Binder edits against a subtilisin inhibitor domain-containing protein

The target is a subtilisin inhibitor domain-containing protein from Pseudonocardiaceae.

Target sequence, possibly a single domain: MAFFEPIGACVLALACMAPAQPAESTFQLTSHDTRGRVGTVSLTCEPTGGSHPRRGNACDKLSEVDGKFDRLRAEPRACTLEYNPVDVSAVGKWRGEPVTFRTSYANPCVADNESAGVFTF

Starting minibinder sequence: SNHSIGYKRDGDKVFVYDAPKKKEYEAKFNEKKGTVTFEKDGKKYRVTYTKERLDEIKSGLKKLKPGELLSVPVDNIEEIN

A model of the two together, with the target as the first chain:
Amino acid sequence: MAFFEPIGACVLALACMAPAQPAESTFQLTSHDTRGRVGTVSLTCEPTGGSHPRRGNACDKLSEVDGKFDRLRAEPRACTLEYNPVDVSAVGKWRGEPVTFRTSYANPCVADNESAGVFTF
Amino acid sequence: SNHSIGYKRDGDKVFVYDAPKKKEYEAKFNEKKGTVTFEKDGKKYRVTYTKERLDEIKSGLKKLKPGELLSVPVDNIEEIN
Repeated sequence: MAFFEPIGACVLALACMAPAQPAESTFQLTSHDTRGRVGTVSLTCEPTGGSHPRRGNACDKLSEVDGKFDRLRAEPRACTLEYNPVDVSAVGKWRGEPVTFRTSYANPCVADNESAGVFTF
Repeated sequence: SNHSIGYKRDGDKVFVYDAPKKKEYEAKFNEKKGTVTFEKDGKKYRVTYTKERLDEIKSGLKKLKPGELLSVPVDNIEEIN
């Protein structure tokens, strides 16, 4: 698997022929709220990529906890008392190690806080 | 594990709030031990915090507006009954 194989119609052969390094980590993230909205994004880390709107932050937060979604933390934060559950999942790999994570948060504010923004999309 | 506790304040009292059931349980803070205890459905529970986290909780509770809770990530909720 050559690092410098061609990738498409690049006009500068050697510089453009450097293959993209495969991401060390890849995930499919989902979020499902009580209104029936389903959010789905891709996330890659090292290098950062995917469709996650805050992918840089998401990768930084996951790196702080070595990909352990259940260790994601933020500071204590004020949220509404409203019960409006957000069900989330992550399926993928962190630095080659398979990861599956599912949980439910009491409302979107709690979800954003407890996931450090990883499930906010 | 991915746990959290929501604290609400009502005057001088603090409660652990169970959002799915819409129930609240009075929270007792022990600053010397760094613990918060509450009773839910006849069972007693304890959460242990670092001094730093407990100070953050106290500060956050002072800033709460009516109808808000303070969402606090926790590692473990220990049953002690």

All structures and binding effects described here are computed predictions, not laboratory measurements.

Trial 1. A19F enlarges a binder loop alanine that rests against the target's Tyr83. The predicted affinity exceeds that of the starting design, so this variant becomes the template, the best design so far and the base for further edits. Phe19 keeps Tyr83 and also reaches the target's Leu81, Glu82, Ala106 and Val110. A backbone hydrogen bond forms between binder Asn2 and target Asp70, while another, between binder Gly67 and target Leu81, is lost. Covering more of this largely nonpolar patch probably explains the gain.

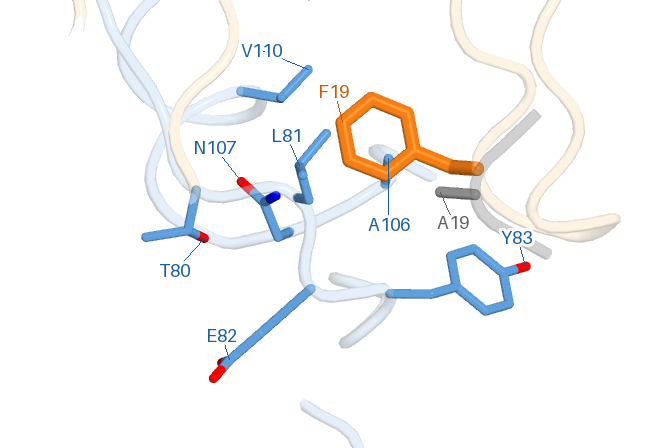
A19F, with the old side chain in gray, the new one in orange and target residues, including Leu81, Tyr83, Ala106 and Val110, in blue. In every panel, a dashed line is a polar contact in that particular model; the text follows the consensus of the predictions, so the two can differ.

Trial 2. E56R reverses the charge of a binder helix glutamate that lies near the target's similarly negative Glu75. The edit is expected to weaken binding and is dropped. Arg56 does lean on Glu75 and form a salt bridge with it, but binder Asn2 loses its backbone bond to target Asp70. A surface salt bridge may repay too little for desolvating and restraining a long side chain.

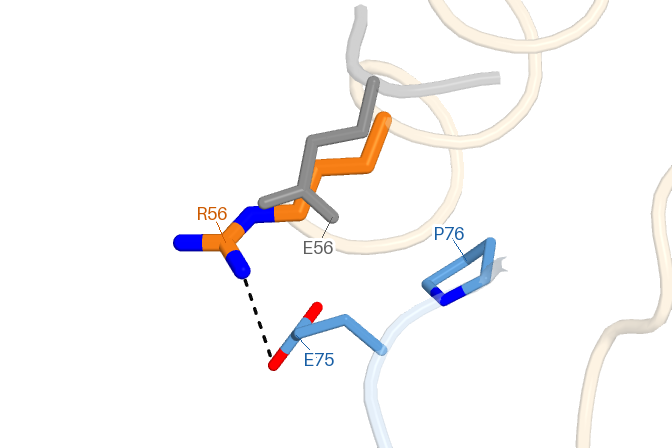
E56R beside the target's Glu75 and Pro76.

Trial 3. K8V+F19W+S71Y changes binder Lys8, which touches target Leu81, and Phe19, which covers the patch around Leu81 and Tyr83. It also replaces binder Ser71, which lies against target Cys79 and makes backbone hydrogen bonds to Arg77 and Asn113. The variant's modelled engagement with the target fades sharply, and the template stands. No reliable bound arrangement emerges. The larger rings may crowd the interface, but no single edit can be blamed.

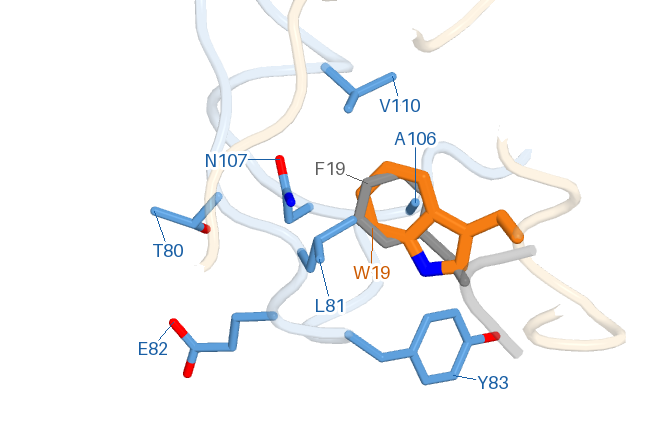
F19W among the target's Leu81, Glu82, Tyr83, Ala106 and Val110.

Trial 4. P73F replaces a proline in binder strand 7 that sits against the target's Arg73 and Ala74. The computed affinity trails that of the template, so proline stays. Phe73 contacts target Arg71, Leu72 and Arg73. Binder Ser71 gains a hydrogen bond to target Asn113, while binder Asn2 loses its bond to target Asp70. Proline's compact, rigid ring may matter more here than extra reach.

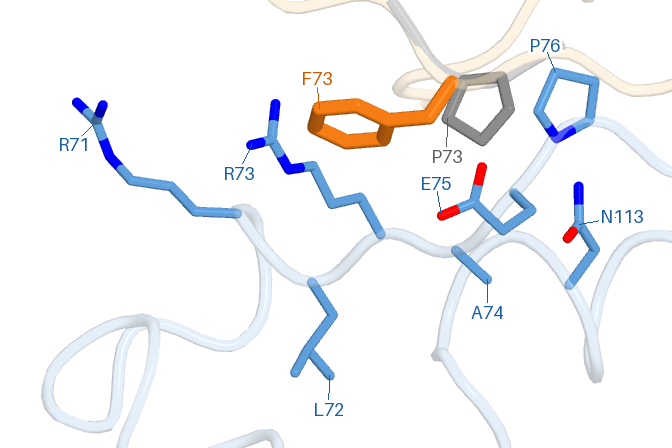
P73F near the target's Arg71, Leu72, Arg73 and Ala74.

Trial 5. K8I+R53M swaps positive binder residues for nonpolar ones. Lys8, in strand 1, touches target Leu81, and Arg53, in the helix, lies on target Pro76 and forms a salt bridge with Glu75. The pair is expected to improve binding and enters the template. Ile8 only grazes Leu81, Met53 keeps Pro76 without the salt bridge, and binder Glu56 now meets Pro76 too. Better burial of that proline is a plausible reason, although the trial does not separate the edits.

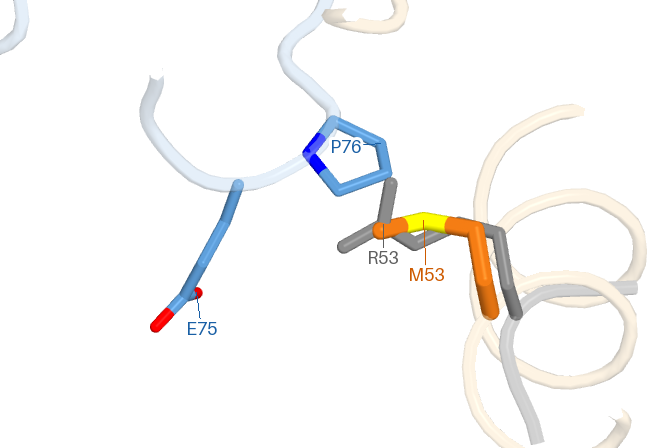
R53M next to the target's Glu75 and Pro76.

Trial 6. L69I alters a binder strand 7 leucine that hydrogen-bonds, backbone to backbone, with target Cys79 and nestles against Cys79 and Leu81. The variant's predicted engagement fades, and the edit is set aside. Ile69 retains all these contacts and adds target Thr80, so the contacts do not explain the loss.

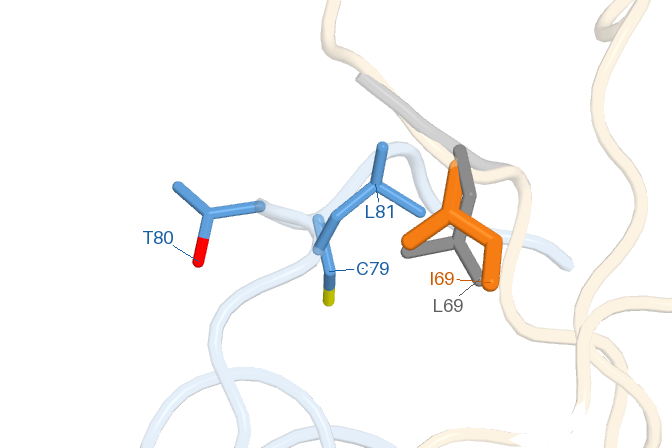
L69I alongside the target's Cys79, Thr80 and Leu81.

Trial 7. S4N+E56F+P73L edits binder Ser4, which hydrogen-bonds to target Glu114; binder Glu56, which touches target Pro76 near Glu75; and binder Pro73, which rests on target Arg73. The predicted affinity falls far below that of the template, and none of the edits is kept. The binder cannot be placed with confidence, leaving no new contacts to read. Losing the proline is a reasonable suspect after trial 4, but the other edits may contribute.

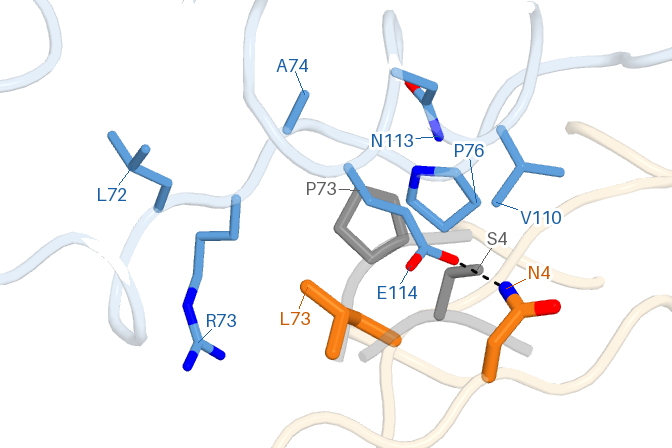
P73L and S4N with the target's Arg73, Ala74, Asn113 and Glu114.

Trial 8. P20D puts aspartate in place of a binder loop proline that lies against the target's Tyr83. The edit is expected to weaken binding greatly and is discarded. How the variant would dock is uncertain. Proline offers an aromatic ring a nonpolar face and also stiffens its own loop, and a charged, more flexible aspartate probably does both jobs poorly.

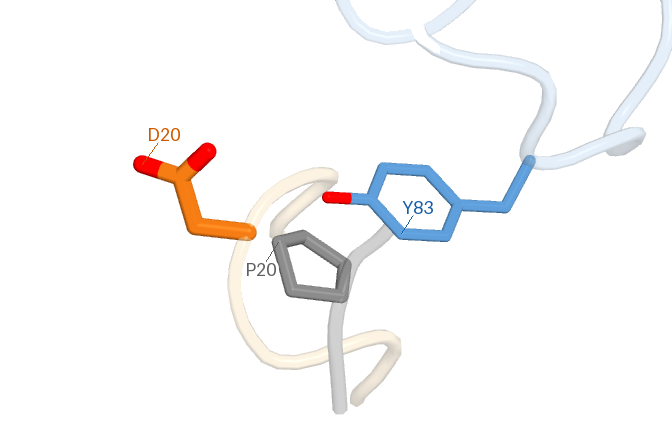
P20D near the target's Tyr83, with the variant overlaid on the template's pose.

Trial 9. P20F+L69Y+D75Y installs aromatic rings where binder Pro20 meets target Tyr83, binder Leu69 meets target Cys79 and Leu81, and binder Asp75 forms a salt bridge with target Arg73. Modelled engagement drops steeply, so the template is unchanged. No dependable complex is predicted. Crowding and the removal of the salt bridge are both possible causes, and this trial cannot tell them apart.

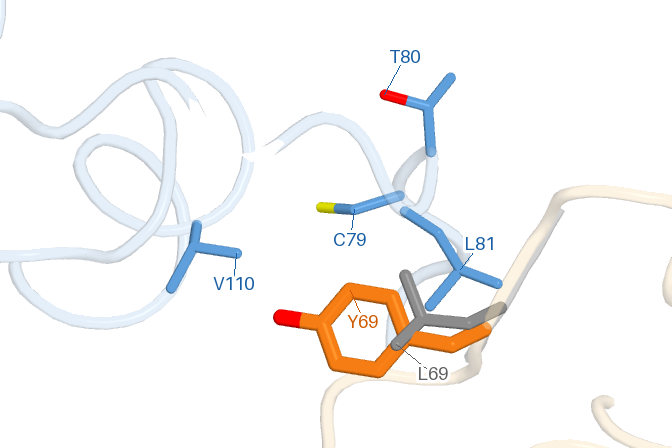
L69Y with the target's Cys79, Thr80, Leu81 and Val110.

Trial 10. P73L, this time alone, replaces the binder proline that touches target Arg73. The computed affinity trails the template's by a wide margin, and the edit is dropped. The binder finds no well-defined position on the target. This edit alone could therefore account for trial 7. With phenylalanine also unfavorable, the position seems to depend on proline's small size or backbone constraint.

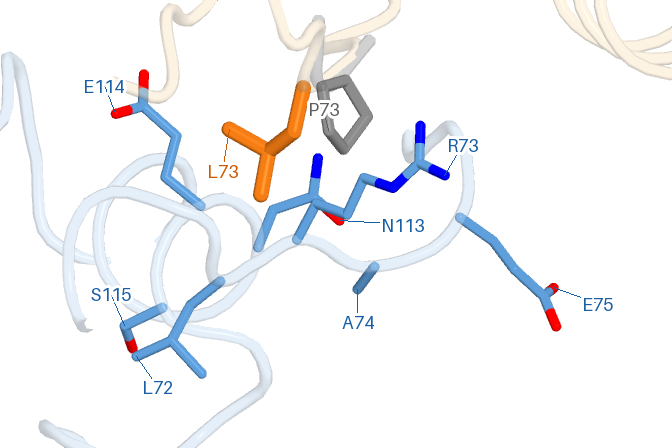
P73L overlaid on the template's pose, near the target's Leu72, Arg73, Ala74 and Asn113.

Trial 11. E56I removes the negative charge from the binder helix position that touches target Pro76 close to Glu75. The edit is expected to leave binding about as it is, and the template keeps glutamate. Ile56 still contacts Pro76, and the like-charge pairing is gone. Since neither removing nor reversing the charge helps, repulsion from Glu75 probably costs little.

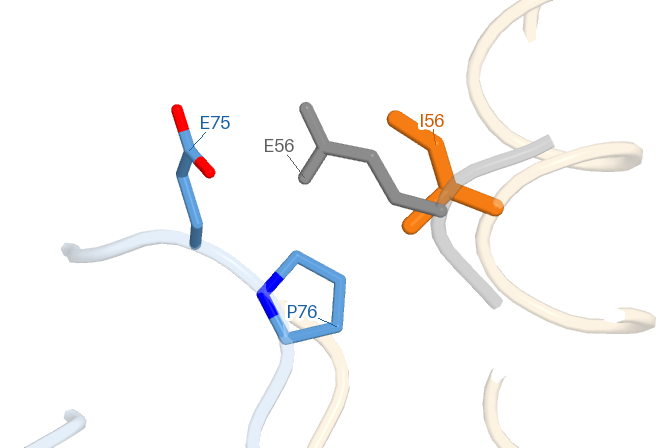
E56I beside the target's Glu75 and Pro76.

Trial 12. G6A+F19L+L69I changes binder Gly6, a strand 1 residue with no lasting target contact; binder Phe19, on target Leu81, Glu82, Tyr83 and Ala106; and binder Leu69, on target Cys79 and Leu81. The variant's predicted engagement intensifies, and all three edits join the template. Ala6 makes no lasting contact either, Leu19 gives up only Glu82, and Ile69 preserves leucine's contacts, including the backbone bond to Cys79. These contacts do not explain the gain. Alanine may steady the strand, or leucine may fit the patch better, but neither is isolated, and L69I alone is unfavorable in trial 6.

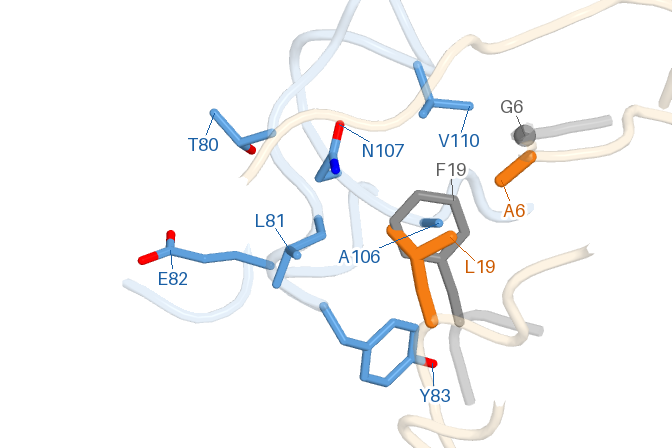
F19L and G6A with the target's Leu81, Glu82, Tyr83 and Ala106.

Trial 13. P20D is applied to the new template, where binder Pro20 still rests on target Tyr83 but now follows Leu19. The predicted affinity trails that of the template, so proline is retained. Asp20 stays against Tyr83, and the penalty is milder than in trial 8, suggesting that its size depends on the surrounding sequence. A carboxylate is probably still a poorer partner for the ring.

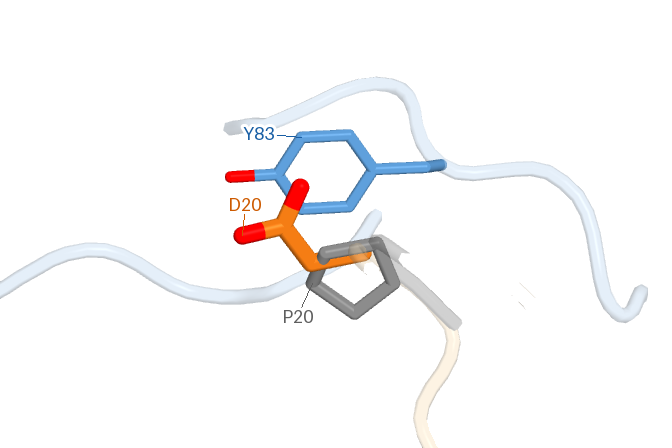
P20D against the target's Tyr83.

Trial 14. I8K restores the binder's original lysine in place of an isoleucine that only brushes target Leu81. The edit is expected to improve binding and is carried forward. Lys8 has no consistent contact with the target, so the contacts offer no explanation; a charged residue may simply suit an exposed position. In hindsight, R53M looks the likelier source of the gain in trial 5, although the template has changed since.

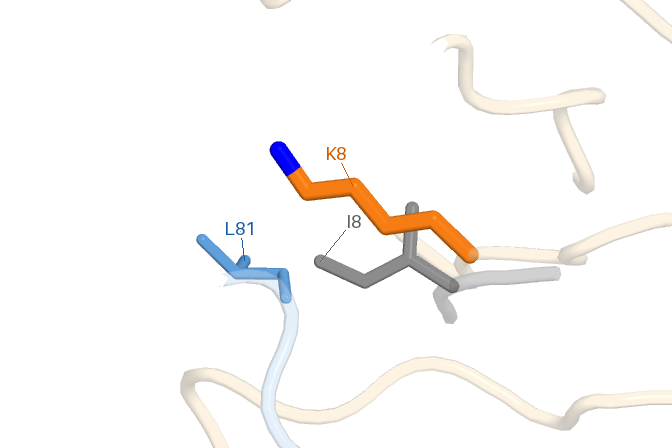
I8K shown with the target's Leu81.

Trial 15. E68L+I69F+P73E reworks binder strand 7. Glu68 skims target Ala78, Cys79 and Leu81, Ile69 bonds to the Cys79 backbone and touches Cys79 and Leu81, and binder Pro73 meets target Arg73. Computed engagement fades markedly, and the template stands. The binder's placement is too uncertain to assign contacts. Removing Pro73 could be enough, given trials 4 and 10, so little can be concluded about the other edits.

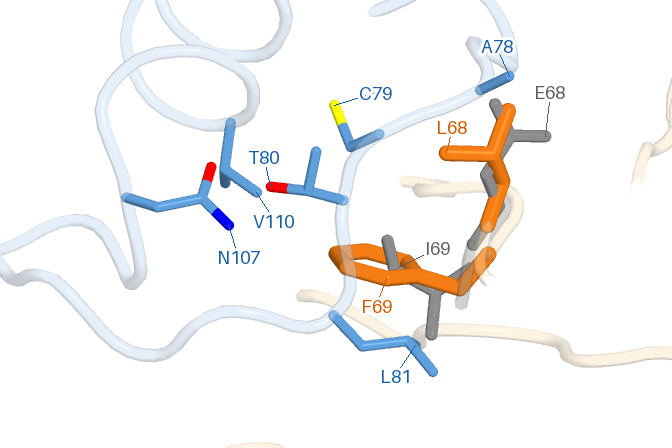
I69F and E68L along the target's Ala78, Cys79, Thr80 and Leu81.

Trial 16. L64Y+D75L edits the binder loop residues Leu64, which sits on target Ala78, and Asp75, which pairs with the positive charge of target Arg73. The modelled affinity is far below the template's, and both edits are dropped. Neither Tyr64 nor Leu75 holds a contact with the target. The backbone bond from binder Gly67 to target Leu81, present again in this template, also disappears. Leucine cannot form the salt bridge, and tyrosine may be too large for its spot, but their shares of the loss are unknown.

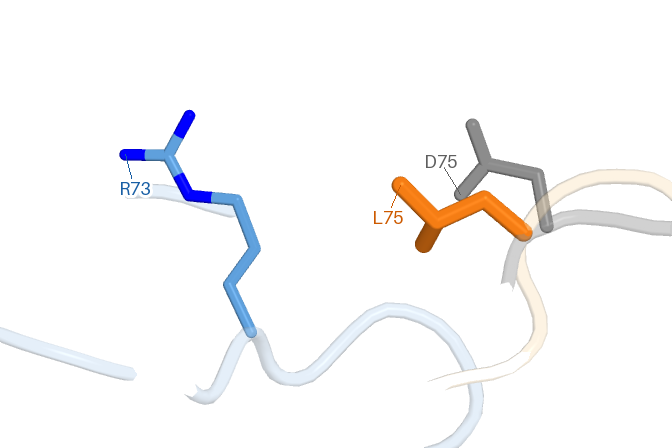
D75L shown with the target's Arg73.

Trial 17. H3Y+P20D changes binder His3, a loop residue without a persistent target contact, and binder Pro20, the partner of target Tyr83. The pair is expected to weaken binding severely and is not adopted. Tyr3 gains no stable contact and Asp20 still touches Tyr83. P20D probably contributes, as it is unfavorable alone, but the contacts do not explain why the loss is larger than in trial 13.

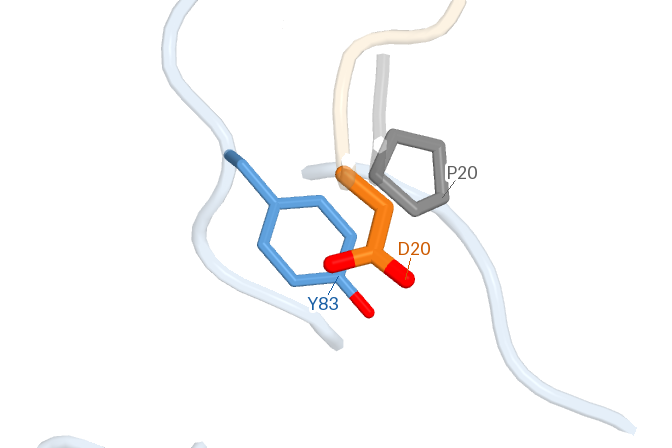
P20D next to the target's Tyr83.

Trial 18. M53I+G67M+E68V replaces binder Met53, which lies on target Pro76; binder Gly67, whose backbone bonds to target Leu81; and binder Glu68, in light contact with target Ala78, Cys79 and Leu81. Predicted engagement falls heavily, and the template is kept. No trustworthy bound structure results. Glycine may allow a loop shape that methionine resists, and β-branched isoleucine may suit the helix less well, but neither edit is tested alone.

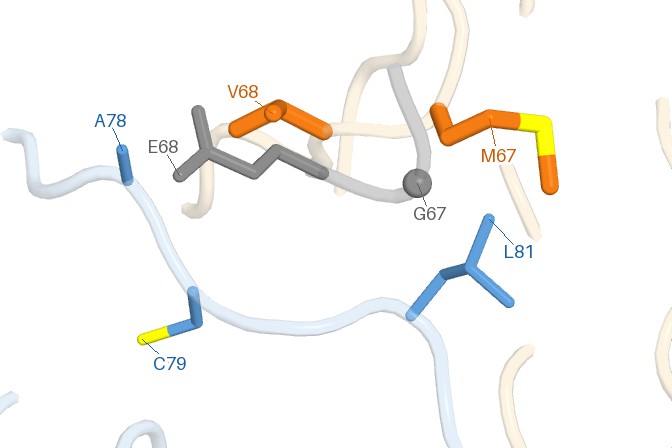
E68V and G67M overlaid on the template's pose, beside the target's Ala78, Cys79 and Leu81.

The best design overall is the template from trial 14. It carries G6A+A19L+R53M+L69I relative to the start, is predicted to bind far better, and has a confidently modelled interface.

Final sequence: SNHSIAYKRDGDKVFVYDLPKKKEYEAKFNEKKGTVTFEKDGKKYRVTYTKEMLDEIKSGLKKLKPGEILSVPVDNIEEIN

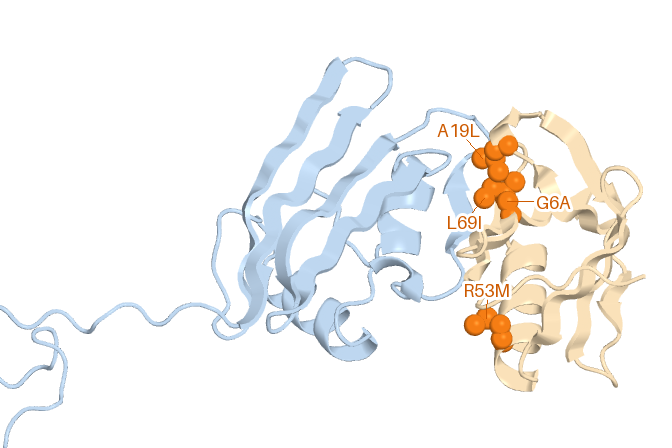
The final complex, with the target in pale blue, the binder in pale orange and the side chains that differ from the start as orange spheres.

The predictions favor a binder that lays a strand along the target's Arg77 to Leu81 segment. The backbones of binder Ser71, Ile69 and Gly67 hydrogen-bond to target Arg77, Cys79 and Leu81, respectively. Nonpolar side chains surround this pairing. Binder Tyr17, Leu19 and Ile69 cover target Leu81, binder Leu64 meets target Ala78, and binder Met53, Leu70 and Val72 gather around target Pro76. Position 19 appears to want a sizeable hydrophobic residue such as leucine or phenylalanine. Position 69 suits an aliphatic one, with isoleucine advancing only alongside other edits.

The predictions also favor proline at binder positions 20 and 73, against target Tyr83 and Arg73, since every variant lacking either fares worse. The salt bridge from binder Asp75 to target Arg73 and the hydrogen bond from binder Ser4 to target Glu114 look worth keeping, though both residues are edited only in combinations. At binder position 8, lysine is preferred to isoleucine.

What the predictions discourage, besides replacing those prolines, is adding aromatic bulk in and around strand 7, although most of that evidence comes from combined edits. Matching the charge of target Glu75 brings no expected benefit at binder position 56, where isoleucine is about neutral and arginine is unfavorable.